# Side-chain changes in a minibinder against a Streptomyces zinc-ribbon protein

A site built largely from loops poses a mixed chemical problem: a binder must cover nonpolar side chains while giving partners to the polar groups it shields from water. Here the site belongs to a zinc-ribbon domain containing protein from Streptomyces, and the binder is a helical minibinder of 92 residues. All structures, and all judgments of whether a change helps, harms or preserves binding, are computed rather than measured.

Target sequence: MPLFKRDWSRTPLGPMSGSPDCDDCGGDYENYAAKDEVWYGLARARSNTVLCIPCLEKRIGRRLTAADLKPEATANDPHSTQFRHTDVFRDRARGWQYKPY

Starting binder: PMSEEERKKLLRELLRELEEKAEEYADKGDAEGDKELAGEVVKILEKYIEKFKEKGASEDDLKLLSFLAQQVKEASNNAAPAIKQFRKYVEQ

Backbone model:
Amino acid sequence: MPLFKRDWSRTPLGPMSGSPDCDDCGGDYENYAAKDEVWYGLARARSNTVLCIPCLEKRIGRRLTAADLKPEATANDPHSTQFRHTDVFRDRARGWQYKPY
Amino acid sequence: PMSEEERKKLLRELLRELEEKAEEYADKGDAEGDKELAGEVVKILEKYIEKFKEKGASEDDLKLLSFLAQQVKEASNNAAPAIKQFRKYVEQ
């Protein structure tokens, strides 16, 4: 898929739509924040690791769920108008609820 | 208003500081290292938000930098992805 088919760079959040390469597969990344036990424990990721959702799931050995995502990180909102998310992420994050504290 | 030349120079200075800080934490591979890096990244971003304000930066630039800082504040494991995304933004 063309990464920049639309000119999102002109919005306050558009510049973040350009993706770094996933460290495992080289494919597109999207913004999200997994809980520490999922990221460091199960996925064995590091502070400088970038993972697309499929590669995160491959590392943790199961499908991601909303319970795996930090409730305080607004990037995880599957209905956000400020973050561009894949259909895979929206499916996995169904039922996610914002809890700022 | 900030010239495009000044804007690009300041963006590159910010990127350099962020990447240098990330290099300092390259060997740490745990949540503690991420939290330390995230704290330092937020401090650098807040410093540059003020610099951009002082030089008359556009609202869009200020919102971008503030959004970046917010993402890192919300989750420490966002710091490295945010720096990598910012490099691509600066290079475009």

Each trial changes the running best and is compared with it. Target residues are labelled as such, and all others are the binder's.

## Helix 3 and the start of helix 4

Trial 1 makes E74Q in helix 3, where the glutamate rests against target A73 and T74 and hydrogen-bonds to the latter's backbone and side chain. The change is predicted to boost binding and is kept. Glutamine preserves these contacts and adds target E72, while N77 gains a hydrogen bond to the backbone of target A34. A neutral amide may sit more easily beside acidic target E72.

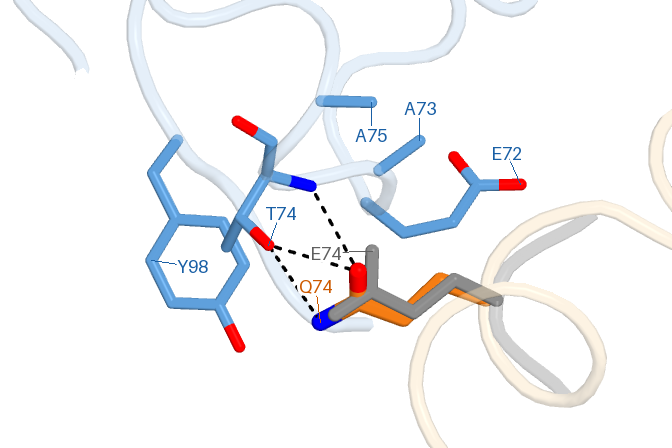
E74Q with target E72, A73, T74, A75 and Y98, showing the old side chain in gray, the new one in orange and target residues in blue. Throughout, dashed lines are the polar contacts of just the one model drawn; the text counts only contacts that most of the models share.

Trial 2, D60K, reverses a charge in helix 3 at a position with no lasting target contact. Predicted binding is reduced, so D60 stays. Lysine finds no partner either, and N77 loses its bond to target A34. The local contacts do not explain the result.

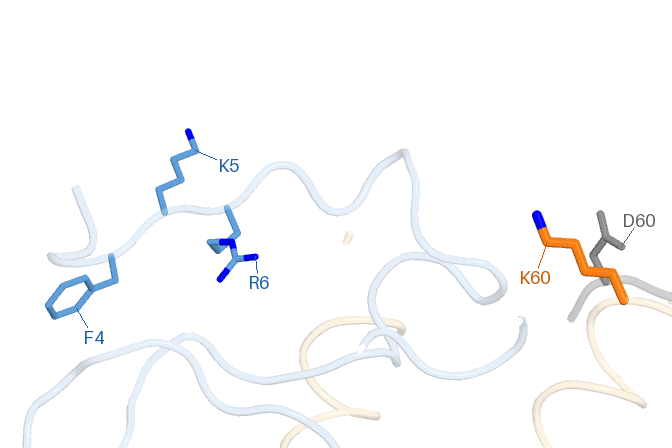
D60K with target F4, K5 and R6.

Trial 3 tests N77M in helix 4. The asparagine bonds to the backbone of target A34 and lies against target W39 and Y40. The modelled interface deteriorates, and the change is dropped. The binder shifts, leaving methionine against target N31 instead. Losing the amide probably removes a polar anchor.

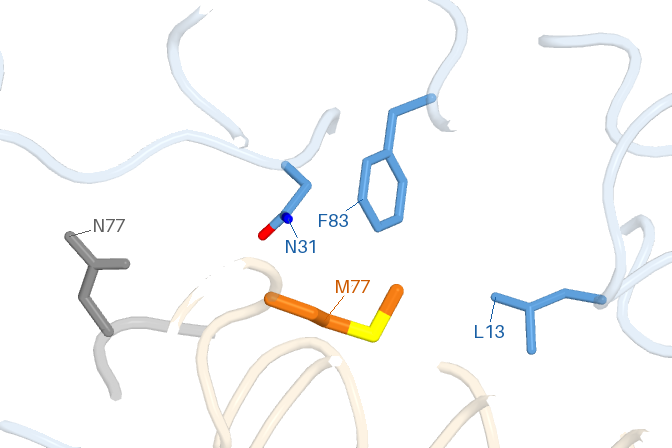
N77M with target L13, N31 and F83, the old binder laid onto the new pose.

## Around target Y40 and S47

Trial 4 combines G29E+D34H+F67Y+F86I. Loop residue G29 grazes target Y40 and A45 to S47, and D34 hydrogen-bonds to target Y40 and S47. F67 lies on target Q82 and F83, and F86 brushes target M16. The set is predicted to diminish binding and is discarded. In a shifted pose, E29 and H34 bond to the backbone of target S47, Y67 reaches target W8 and N31, and I86 has no steady partner. Q74 loses its bond to the backbone of target T74, so the new contacts may come at the expense of established ones.

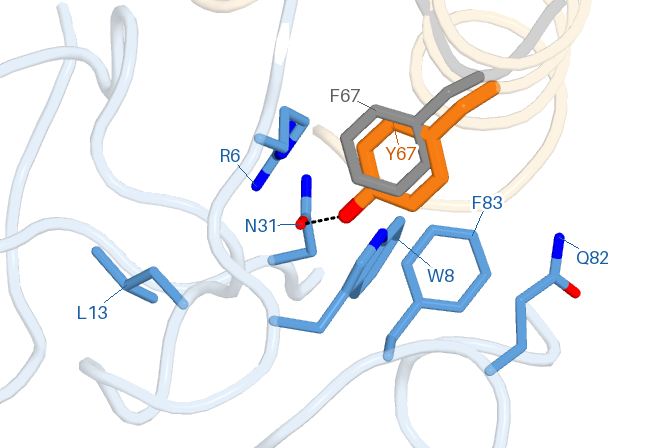
F67Y with target R6, W8, L13, N31, Q82 and F83, the old binder laid onto the new pose.

Trial 5 pairs Y25H+A31L, where Y25 skims target S47 and A31 sits on target Y40. Predicted binding is reduced, and neither is kept. H25 has no steady contact, and L31 adds target D36, but N77 loses target A34 and Y40. That disturbance may outweigh the added packing, though either change could cause it.

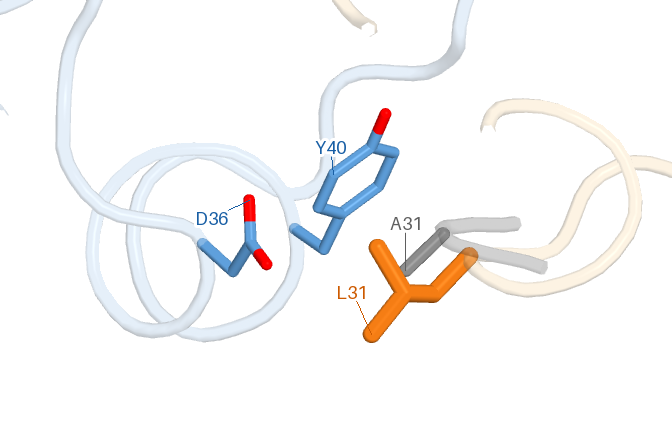
A31L with target D36 and Y40.

Trial 6, N77V, replaces the asparagine that engages target A34, W39 and Y40. It is predicted to be severely damaging and is rejected. The variant cannot be placed reliably on the target, so its contacts are unknown. Valine, like methionine, has no side-chain hydrogen-bonding group to match the amide, which suggests that nonpolar packing alone is insufficient here.

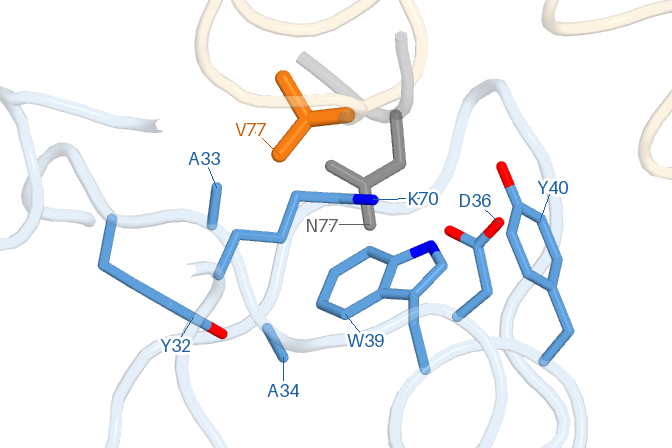
N77V with target Y32, A33, A34, D36, W39, Y40 and K70, the variant laid onto the earlier design's pose.

Trial 7 makes A79V at a helix 4 position without a stable target contact. The modelled interface improves, and V79 joins the running best. Its backbone hydrogen-bonds to that of target S47, D34 also gains a bond to that backbone, and K35 forms a salt bridge with target D36. Since valine's new bond uses the main chain, its side chain probably helps indirectly, by settling this segment against the target loop.

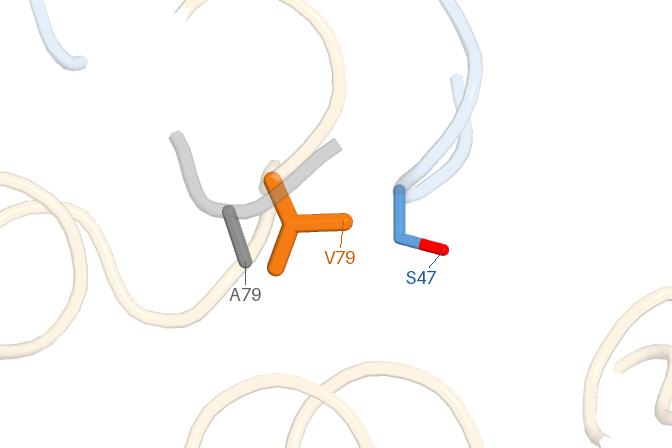
A79V with target S47.

## The helix 3 face and the polar contacts of helices 2 and 4

Trial 8 combines K63L+F67I+Q74E+N77Q. K63 has no steady partner, and F67 covers target L13, Q82 and F83. Q74 engages target E72 to T74, and N77 meets target A34, D36, W39 and Y40. The combination is predicted to be advantageous, and all four changes carry forward. L63 and I67 both reach target P12, with I67 retaining target F83, and E74 still bonds to target T74. Q77 bonds to the backbones of both target Y32 and A34. Nonpolar cover for the proline and a longer reach for the amide are plausible gains, but neither is isolated, and the return to E74 need not itself help.

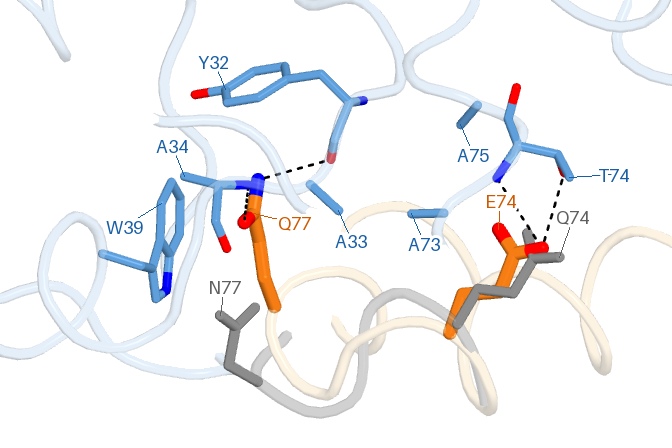
N77Q+Q74E with target Y32, A33, A34, W39, A73, T74 and A75.

Trial 9, D34E, lengthens the helix 2 acid that hydrogen-bonds to target Y40 and S47 and now forms a salt bridge with target R46. The change is predicted to diminish binding, so D34 remains. Glutamate keeps the hydrogen bonds but loses the salt bridge, and V79 loses its packing against target S47. With charge unchanged, the extra methylene probably misplaces the carboxylate.

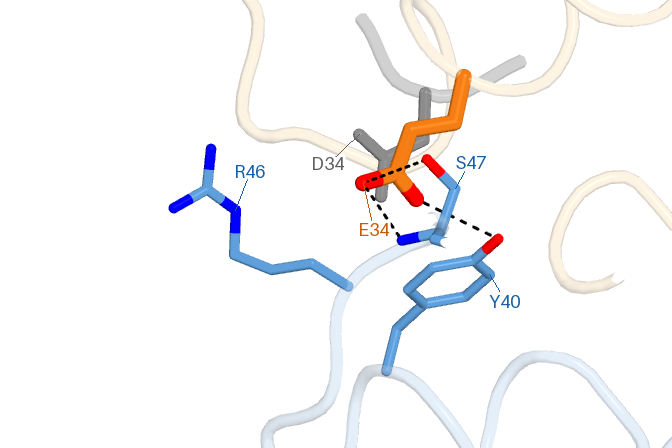
D34E with target Y40, R46 and S47.

Trial 10 tests L63Q+A80V. L63 leans on target P12, while A80 touches target N48 and shares a backbone hydrogen bond with target S47. The modelled interface deteriorates, and the pair is dropped. V80 keeps its contacts and adds packing against target S47, whereas Q63 leaves target P12. Uncovering the proline may be the cost, although valine's bulk cannot be excluded.

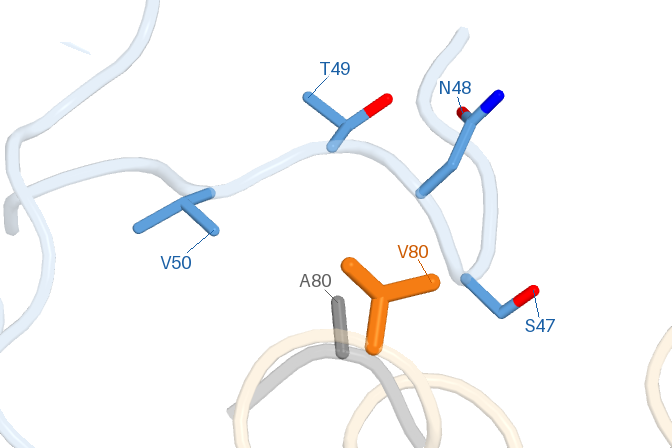
A80V with target S47, N48, T49 and V50.

Trial 11 combines A26G+D34E+I67N+A80E. A26 grazes target R46, D34 holds target Y40, R46 and S47, I67 covers target P12 and F83, and A80 meets target S47 and N48. Predicted binding is sharply reduced, and the running best stands. G26 has no steady contact, E34 loses the salt bridge, N67 trades its nonpolar partners for target Q82, and E80 loses the backbone bond. Weakening several patches at once probably explains the size of the drop.

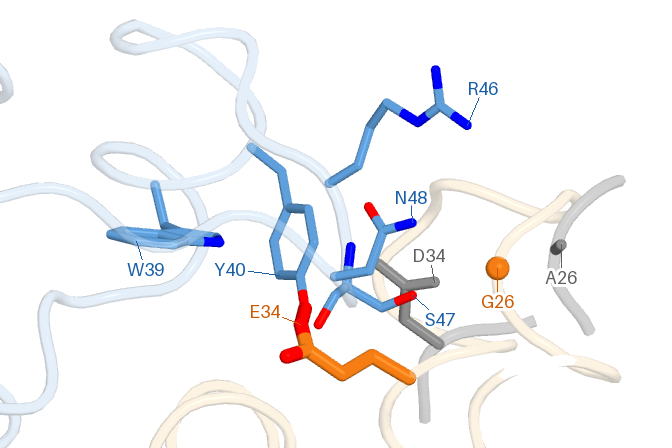
D34E+A26G with target W39, Y40, R46, S47 and N48.

## Around target D36 and the interface rim

Trial 12 pairs A31I+N78M, where A31 contacts target Y40 and N78 only brushes target Y32 and A33. Predicted binding is improved, and both are kept. I31 spans target D36 and Y40, M78 lies against target N31, and Q85 and K88 gain hydrogen bonds to target S19. Broader packing is a likely reason. However, leucine at position 31 reaches the same partners in the unfavorable trial 5, so those contacts alone do not ensure a gain.

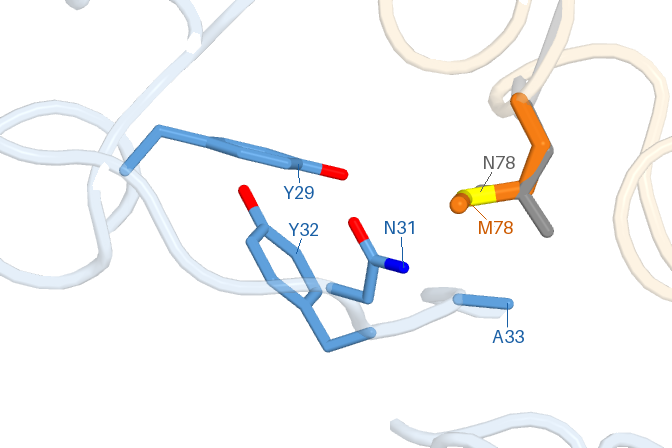
N78M with target Y29, N31, Y32 and A33.

Trial 13 makes A26K in helix 1, where alanine now has no lasting target contact. Predicted binding is essentially unchanged, and A26 stays. Lysine also lacks a partner and probably faces solvent.

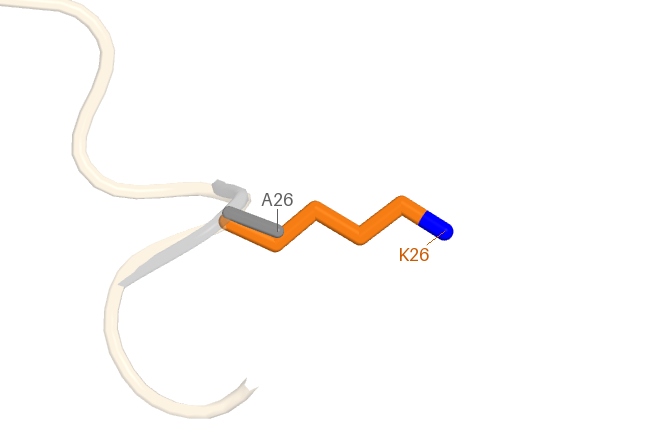
A26K, with no target residue close enough to be drawn.

Trial 14 tests K35Y+L64F. K35 pairs with the charge of target D36, and L64 rests on target P12 and L13. The changes are predicted to be tolerated, but bring no clear gain and are not kept. Y35 hydrogen-bonds to target D36, while F64 only skims target L13. Neither the salt bridge nor the close leucine packing appears essential, though opposing effects could cancel.

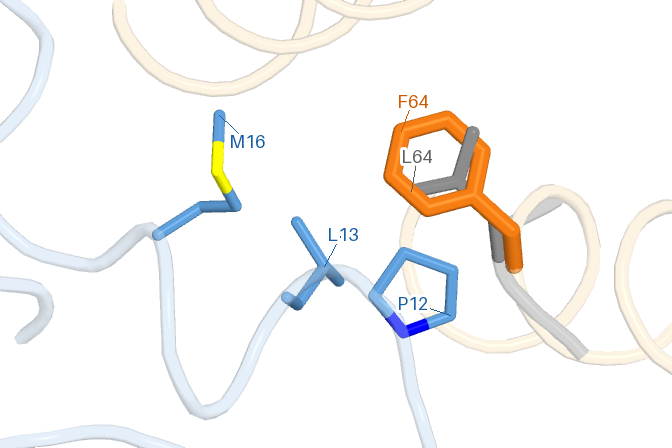
L64F with target P12, L13 and M16.

## Helices 3 and 4 against the target loops

Trial 15 pairs L68I+Q77M. L68 lightly touches target L13, while Q77 bonds to the backbones of target Y32 and A34 and lies against target W39. The modelled interface deteriorates greatly, and both are rejected. I68 has no steady contact. M77 fits against target Y32, A33, A34 and W39 but makes neither hydrogen bond. L68I may contribute, yet the missing amide is the likelier cause, given trials 3 and 6.

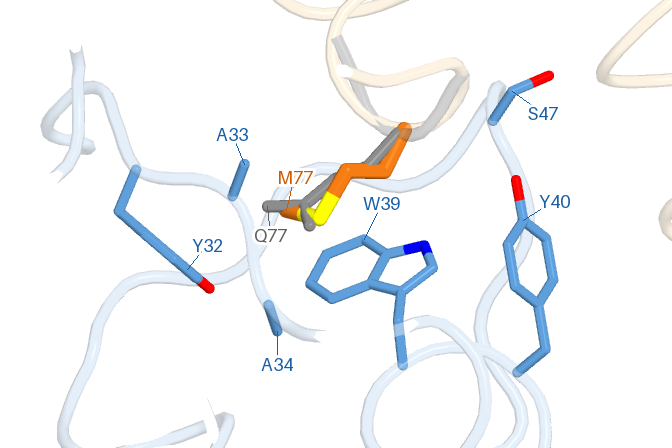
Q77M with target Y32, A33, A34, W39, Y40 and S47.

Trial 16 tests Q71M+A80G. Q71 lies on target F83, and A80 touches target N48 while bonding to the backbone of target S47. Predicted binding is about the same, so the running best is retained. M71 still meets target F83, and G80 loses target N48 but keeps the backbone bond. That bond may matter more than alanine's methyl group.

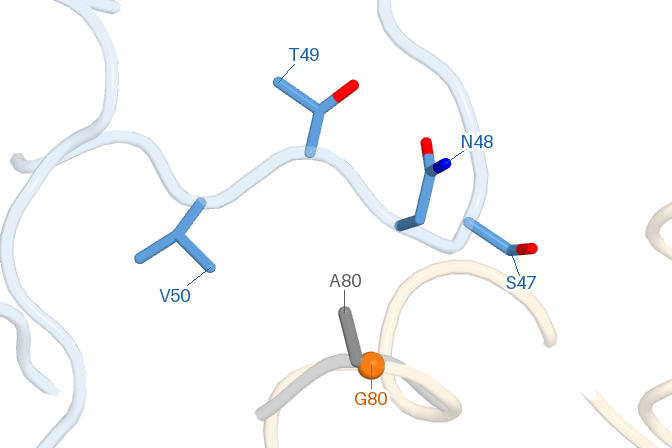
A80G with target S47, N48, T49 and V50.

## The whole interface

The best design overall comes from trial 12. It carries A31I+K63L+F67I+N77Q+N78M+A79V, with position 74 back at glutamate. Its interface is modelled with confidence, and its predicted binding is greatly improved over the start.

Final binder: PMSEEERKKLLRELLRELEEKAEEYADKGDIEGDKELAGEVVKILEKYIEKFKEKGASEDDLLLLSILAQQVKEASQMVAPAIKQFRKYVEQ

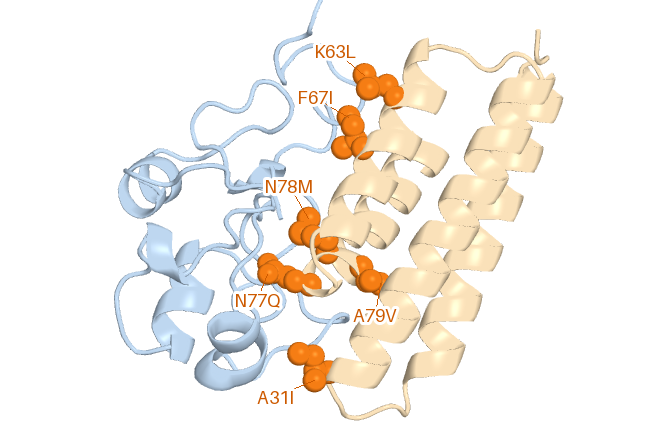
The final complex, with the target in pale blue, the binder in pale orange and side chains that differ from the start as orange spheres.

The predictions most clearly favor an amide at binder position 77, bonded to the target backbone at A34 and, with glutamine, also at Y32. They favor aspartate at position 34, among target Y40, R46 and S47, and valine at 79 beside a small residue at 80 that keeps the backbone bond to target S47. Either glutamate or glutamine at 74 can bond to target T74. With support only from combined changes, they also favor aliphatic side chains at 63 and 67 over target P12, L13 and F83, and isoleucine at 31 together with methionine at 78.

The predictions argue against nonpolar residues at 77, a longer acid at 34 and lysine at 60. Less certainly, they disfavor polar replacements at 63 and 67 and glutamate at 80.